The starting design is a nanobody that sits against a HAD-IA family hydrolase from Bacillota, using all three CDR loops and part of its framework. Every structure and outcome here is a computed prediction, and none has been tested experimentally.

Target sequence: MYKYLLIDFDGTMGETQETILEAFHTAIKEEGLQMPDDSDIKATIGLPLNPSFKKLFPGINDSKADELVKLYQKFYLQKCFSTLKPMPGLVETLEILKKEGKKMAVVSSRMTYLIVQLCDTLHIKDYFDCFIGQELVKKPKPFKDMAELAMTVLGAYKRETIMIGDTHFDIAMGNNCGIDTCWASYGYGKKETVEVDDPTYTIERFSDLTKIVK

Starting nanobody: QVQLVESGGGSVQAGGSLRLSCVASGDTSSILLMGWFRQAPGKEREGVAALLVRLDITYYADSVKGRFTVSLDNAKNTVYLQMNSLKPEDTALYYCAAIVRVGGSGFYAGSELYWGQGTQVTVSA

Modelled complex:
């Protein structure tokens, strides 16, 4: 049924939330800004960092948002490779999917170089046929751009393609591209937010993906 | 702005080789990715091979792995596609493509995708 899998990284394949939150906290504290609730910070996971900071601090300009992005990246990169953990069953599941002839792309709001380095750290890089980060497209999630580029690189038909992700940004992107979607409910997205996007499938662990894409 | 001009297409017997070239001109310092896509009659355009210019990471379609090689000559702003062991199934119009960083604010407007005119490759049985 599905031959082409577009897969988000954070909260879908990688357990990254604690280090993301720490990097946000450290960057915001360094700039002397009022600390938002963790729930507000978590709701931005899946967006590029500049829009994330502008959502957390309405009224800051692009220059200030970019300063926060630089601080975030500095602190995140200090720890991300040593704290990165795979979601349970990740490697075993990717092995099955590859043996079944699935074509897989990582589609993430991170920069492409970092996606590749994180996948390499988890020893999963070689399962993927391409990596699409935010710098390769005109518009970020939830616009169709990243999914559409991944499909173009893979030569994918819409009817054979599924977007797998944990947040609203992933499911809405799949919808905007006109492809089926799979919500990774174990990740960082909130049920009430993602339900509005009406995902085609929901999985409670990454390994359930093999049942959906056969 | 970037312009892309392909060359090197043509007709060849199965088992033969061709080398495609694509010269980029204009604001080439903002190019993030260069690559090759193809479209056979009645099919959608598909990726063939691409490279991330500054990361030295290459992508290949499974159907061409081991037979095609993408490379870049930075001094000439030229991307090449060496196509060996060609098959009739490789017959297509081959397009050079580039992803170019663009400035912006408001919505994140990161990059634009530019296409060449295409060069025909025909592989006879």

Numbering runs sequentially along each chain. The binder's Leu32, Leu52 and Ile99 gather around target Leu136, while binder Ser111 makes backbone hydrogen bonds with target Val137 and Lys138. Binder Glu112 forms a salt bridge with that lysine. This design is the first baseline, and all replacements are in the binder.

Q: What happens on changing isoleucine 99 to aspartate and glutamate 112 to arginine in CDR3?

A: Predicted affinity decreases sharply, and no reliable pose emerges. Ile99 lay against target Leu136 and Leu149, and Glu112 paired with target Lys138. Burying an acid and reversing a paired charge could both hurt.

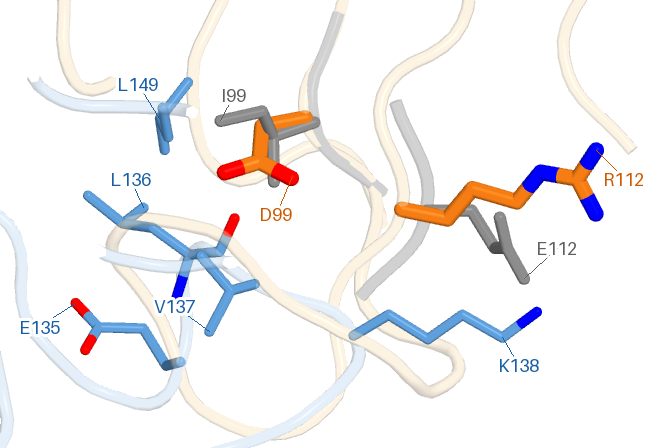
Isoleucine 99 to aspartate and glutamate 112 to arginine are overlaid on the baseline pose, with old side chains gray, new ones orange, and target residues including Leu136, Lys138 and Leu149 blue. Here and below, any dashes link polar atoms that lie close in one sampled model; the text follows the consensus of the predictions, so the two can differ.

Q: What about leucine 55 to tyrosine, phenylalanine 107 to methionine and serine 111 to tyrosine?

A: This is expected to be a much weaker binder, with its placement uncertain. Leu55 in CDR2 touched target Tyr113, while Phe107 had no consistent partner. Ser111 lay close to the target backbone, where a ring may not fit.

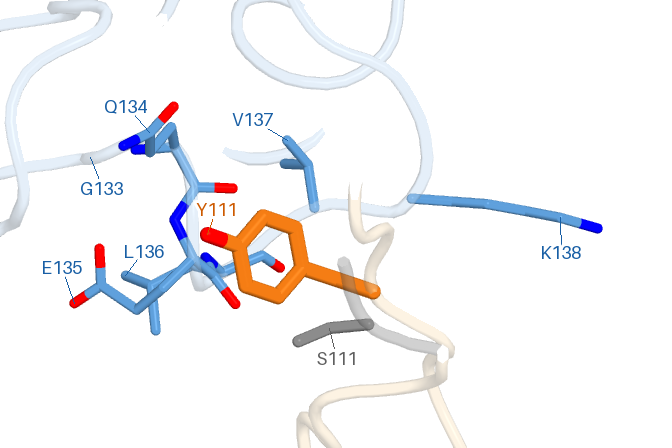
Serine 111 to tyrosine is overlaid on the baseline pose beside target Glu135 through Lys138.

Q: How do leucine 32 to methionine in CDR1 and tyrosine 59 to tryptophan in CDR2 fare?

A: Predicted affinity decreases greatly, leaving no dependable pose. Leu32 contacted target Glu135 and Leu136. Tyr59 rested on target Cys130 and hydrogen bonded to the backbone of Phe131, an arrangement the larger tryptophan may not reproduce.

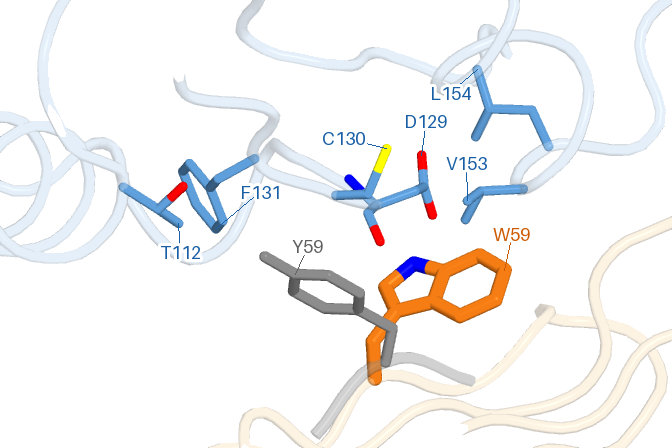
Tyrosine 59 to tryptophan is overlaid on the baseline pose near target Cys130 and Phe131.

Q: What follows from leucine 32 to tyrosine and leucine 52 to asparagine?

A: A far weaker binder is expected, and its position is unresolved. Both leucines touched target Leu136, so added bulk at one and polarity at the other may disturb that hydrophobic cluster.

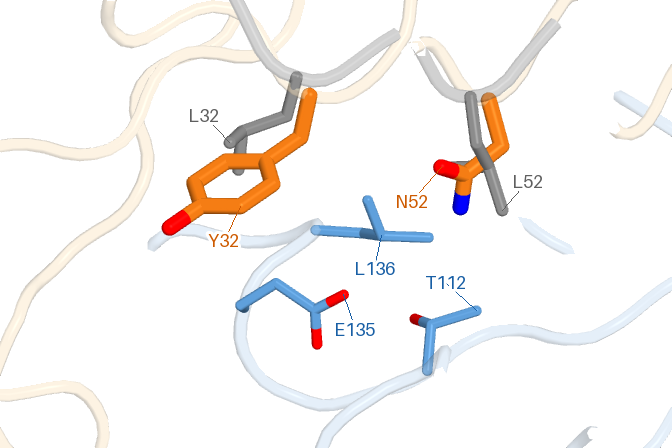
Leucine 32 to tyrosine and leucine 52 to asparagine appear with target Thr112, Glu135 and Leu136.

Q: And tyrosine 108 to serine with serine 111 to lysine?

A: Predicted affinity again decreases steeply, with no trustworthy pose. Tyr108 only grazed target Gln134. Lysine at 111 may crowd the backbone pairing and bring positive charge near target Lys138.

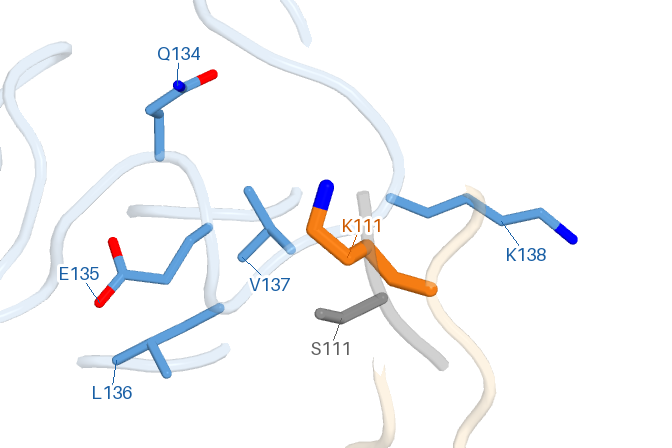
Serine 111 to lysine is shown beside target Gln134 through Lys138.

Q: What comes of glycine 106 to aspartate, alanine 109 to tyrosine and serine 111 to tryptophan?

A: The design is expected to bind much more weakly and cannot be placed reliably. Of the replaced residues, only Ser111 had steady target contacts, which again casts suspicion on bulk there.

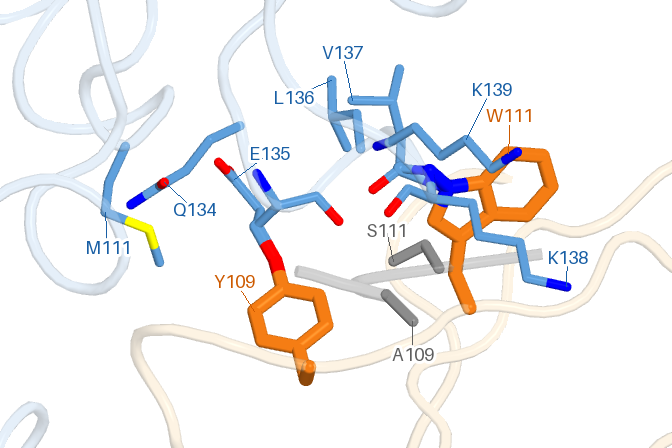
Serine 111 to tryptophan and alanine 109 to tyrosine appear near target Met111 and Gln134 through Lys139.

Q: What happens with glycine 110 to lysine and serine 111 to alanine?

A: Predicted affinity increases, and both replacements enter the baseline. Ala111 gives up serine's hydrogen bond to target Glu135 but keeps the backbone bonds to Val137 and Lys138, suggesting that smallness matters more than the hydroxyl. Binder Ala109 now meets target Glu135, while Lys110, like the glycine before it, hardly reaches the target.

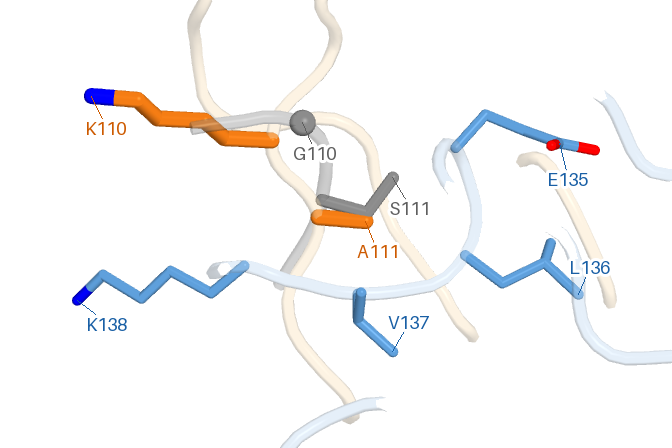
Serine 111 to alanine and glycine 110 to lysine are shown with target Glu135 through Lys138.

Q: How about arginine 54 to glutamine and alanine 109 to proline?

A: This is expected to be a stronger binder and becomes the baseline. Pro109 keeps the contact with target Glu135, adds target Met111, and makes a backbone hydrogen bond to target Gln134. Its ring may also steady CDR3. Neither residue at 54 has a lasting contact, though an indirect contribution is possible.

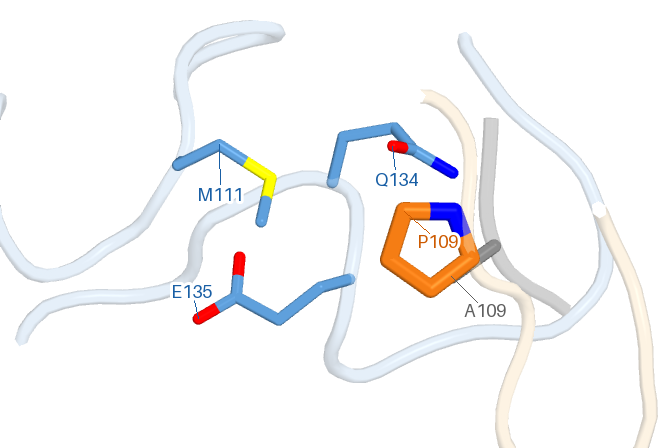
Alanine 109 to proline appears with target Met111, Gln134 and Glu135.

Q: What do phenylalanine 107 to threonine and proline 109 to histidine do?

A: Predicted affinity is about unchanged, so the baseline stays. In that baseline, Phe107 lies against target Asp66, Val69 and Lys70, and threonine reaches the same residues. His109 loses target Met111 but keeps Gln134 and Glu135. A new hydrogen bond from binder Ser105 to target Asn50 may help compensate.

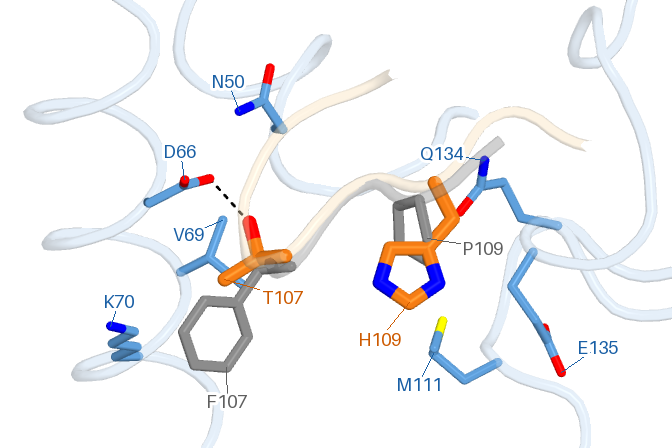
Phenylalanine 107 to threonine and proline 109 to histidine appear with target Asp66, Val69, Lys70, Gln134 and Glu135.

Q: What is the effect of leucine 32 to isoleucine and lysine 110 to threonine?

A: Predicted affinity decreases. Ile32 only brushes target Leu136, perhaps because it branches closer to the backbone than leucine. Thr110 gains contact with target Lys138, but binder Asp62 loses its salt bridge to target Lys103, and binder Phe107 its hydrogen bond to target Asp66.

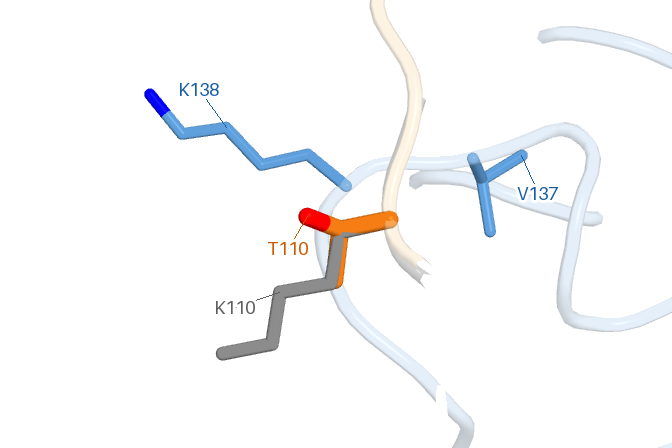
Lysine 110 to threonine is shown beside target Val137 and Lys138.

Q: What about isoleucine 99 to leucine, phenylalanine 107 to glycine and proline 109 to valine?

A: A much weaker binder is expected, without a reliable pose. Glycine removes the side chain that met target Val69 and Lys70, and adding it while losing proline may loosen CDR3. Leucine could also fit differently against target Leu136.

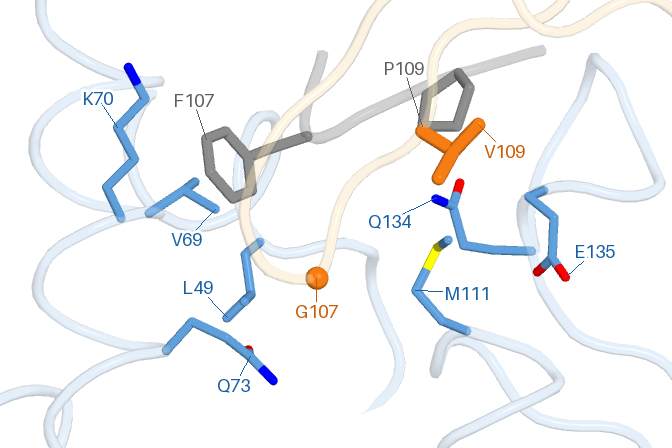
Proline 109 to valine and phenylalanine 107 to glycine appear with target Val69, Lys70, Met111 and Glu135.

Q: How do lysine 110 to glutamine and glutamate 112 to glutamine compare with the baseline?

A: Predicted affinity holds about level, and neither is kept. Gln112 loses the salt bridge to target Lys138, while Gln110 settles against that lysine. The bridge appears dispensable, at least in this pairing.

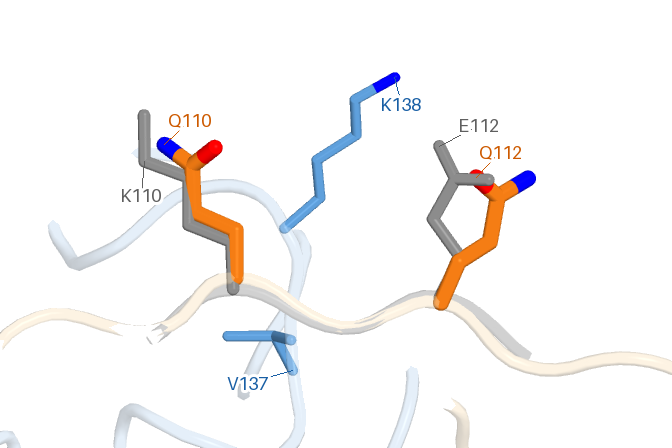
Lysine 110 to glutamine and glutamate 112 to glutamine are shown with target Val137 and Lys138.

Q: What follows from tyrosine 108 to tryptophan and glutamate 112 to leucine?

A: Predicted affinity decreases sharply. The baseline's Tyr108 nestles among target Pro48, Asn50, Pro51 and Gln134. Tryptophan trades Gln134 for target Pro140, and binder Gly106 and Phe107 lose their backbone bonds to target Asp66, so the larger ring may displace the loop. Leu112 touches target Lys138 but cannot pair with its charge.

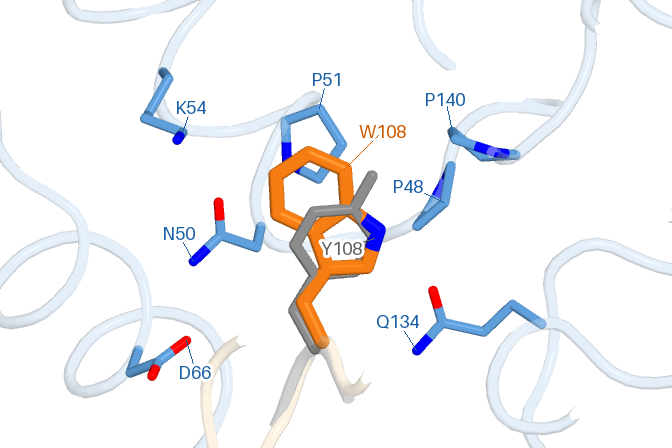
Tyrosine 108 to tryptophan appears among target Pro48, Asn50, Pro51, Gln134 and Pro140.

Q: And leucine 52 to asparagine with alanine 111 to glycine?

A: Expected binding is much the same, and the baseline stands. Gly111 adds a backbone bond to target Glu135, while Asn52 loses leucine's faint contacts with target Thr112 and Leu136. The effects may cancel, or both may be small.

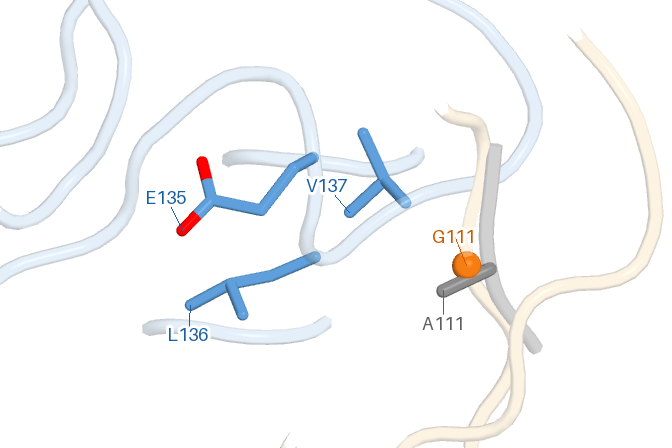
Alanine 111 to glycine is shown with target Glu135, Leu136 and Val137.

Q: What comes of tyrosine 108 to glycine and glutamate 112 to tyrosine?

A: This is expected to be a far weaker binder. Gly108 leaves the patch around target Pro48 and Pro51, the pose shifts, and the loop's backbone bonds to target Asp66 disappear. Tyr112 contacts target Lys138 without a salt bridge.

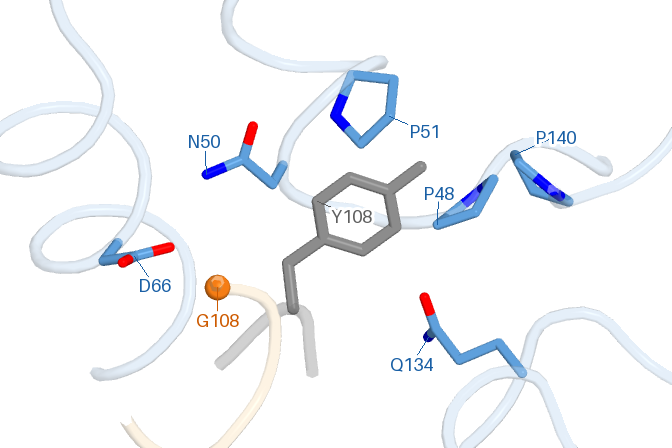
Tyrosine 108 to glycine appears with target Pro48, Asn50, Pro51 and Asp66.

Q: What happens with serine 105 to alanine and tyrosine 108 to threonine?

A: Predicted affinity decreases greatly. Ala105 cannot make serine's hydrogen bond to target Asp66, and Thr108 finds no steady partner. The neighboring backbone bonds to Asp66 vanish again, this time with binder Glu112 intact, suggesting that Tyr108 helps position the loop.

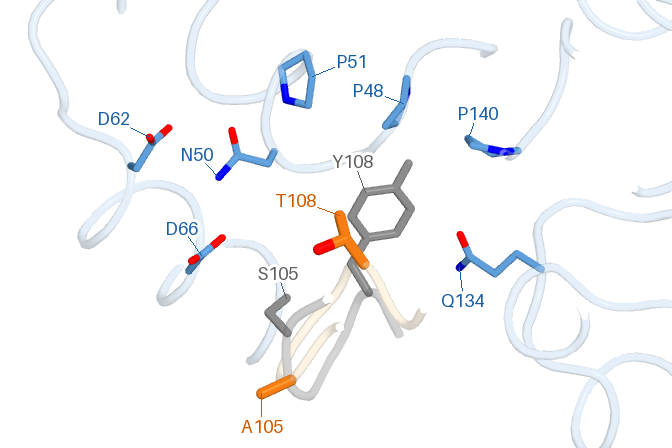
Tyrosine 108 to threonine and serine 105 to alanine appear with target Pro48, Asn50, Pro51 and Asp66.

Q: How do leucine 55 to isoleucine, isoleucine 57 to leucine and alanine 111 to glycine fare?

A: A stronger binder is expected, and all three join the baseline. Gly111 bonds to the backbone of target Glu135, Val137 and Lys138. Ile55 keeps the contact with target Tyr113, Leu57 eases away from target Val116, and binder Asp62 gains a salt bridge to target Lys98. The same glycine and bridge appeared alongside Asn52 without benefit, so these contacts do not fully explain the gain.

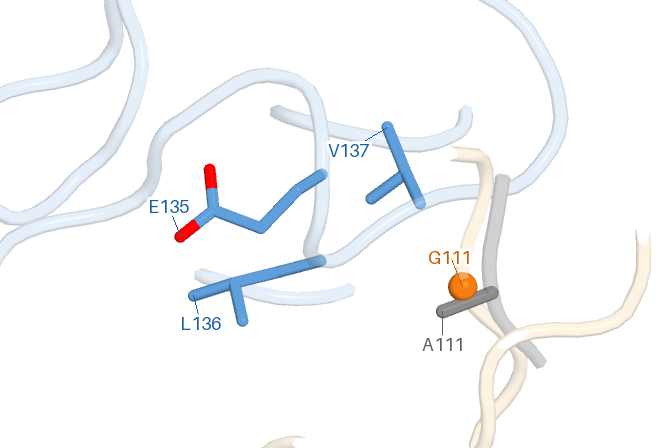
Alanine 111 to glycine appears beside target Glu135, Leu136 and Val137.

Q: What about isoleucine 55 to leucine, proline 109 to alanine and glycine 111 to serine?

A: Predicted affinity decreases steeply with these starting residues restored. Leu55 and Ala109 retain their positions' contacts. Ser111 hydrogen bonds to target Glu135, but the backbone pairing is lost, the pose moves, and framework contacts with target Val153, Gly155 and Tyr157 go. A larger residue at 111 and a more flexible loop may both contribute.

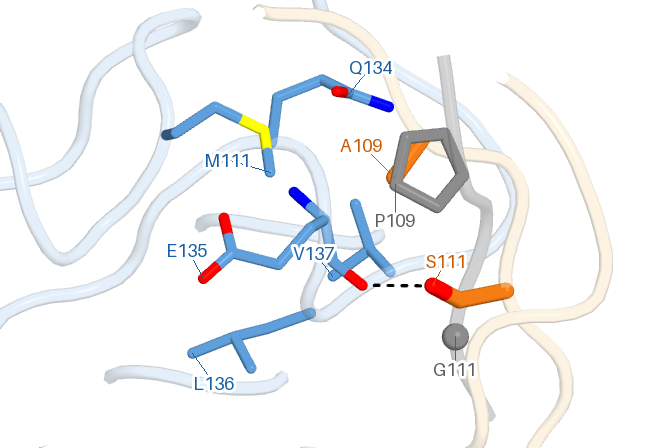
Glycine 111 to serine and proline 109 to alanine are shown with target Met111 and Gln134 through Val137.

The best design carries Gln54, Ile55, Leu57, Pro109, Lys110 and Gly111. It is expected to be a far stronger binder than the start, and its interface is modelled with confidence.

Final nanobody: QVQLVESGGGSVQAGGSLRLSCVASGDTSSILLMGWFRQAPGKEREGVAALLVQIDLTYYADSVKGRFTVSLDNAKNTVYLQMNSLKPEDTALYYCAAIVRVGGSGFYPKGELYWGQGTQVTVSA

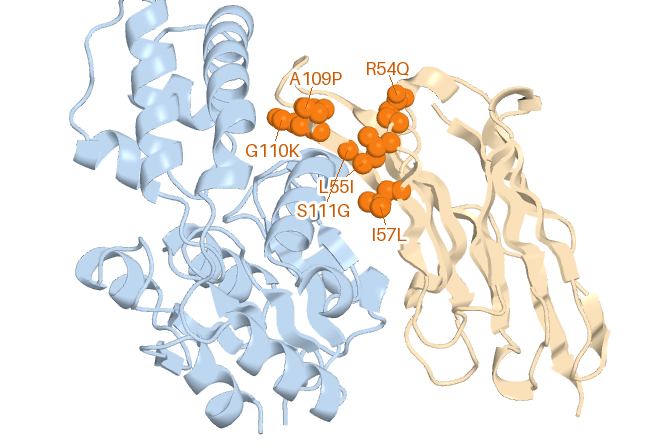
The final complex is shown with the target pale blue, the binder pale orange, and side chains that differ from the start as orange spheres.

The predictions favor a CDR3 that lies backbone to backbone with target Glu135 through Lys138, with glycine or alanine at binder position 111. They also favor binder Tyr108 against target Pro48 and Pro51, with binder residues 105 to 107 hydrogen bonding to target Asp66. Proline suits binder position 109, although histidine there with threonine at 107 is tolerated, as are paired glutamines at 110 and 112.

Elsewhere, the favored designs keep aliphatic binder residues Leu32 and Ile99 by target Glu135 and Leu136, and Ile55 by target Tyr113. Binder Tyr59 lies on target Cys130, and the framework on target Thr152 and Val153. The predictions argue against bulk at binder position 111, replacing Tyr108, or combining an acid at 99 with a base at 112. Because every design changes several residues together, these preferences remain inferences.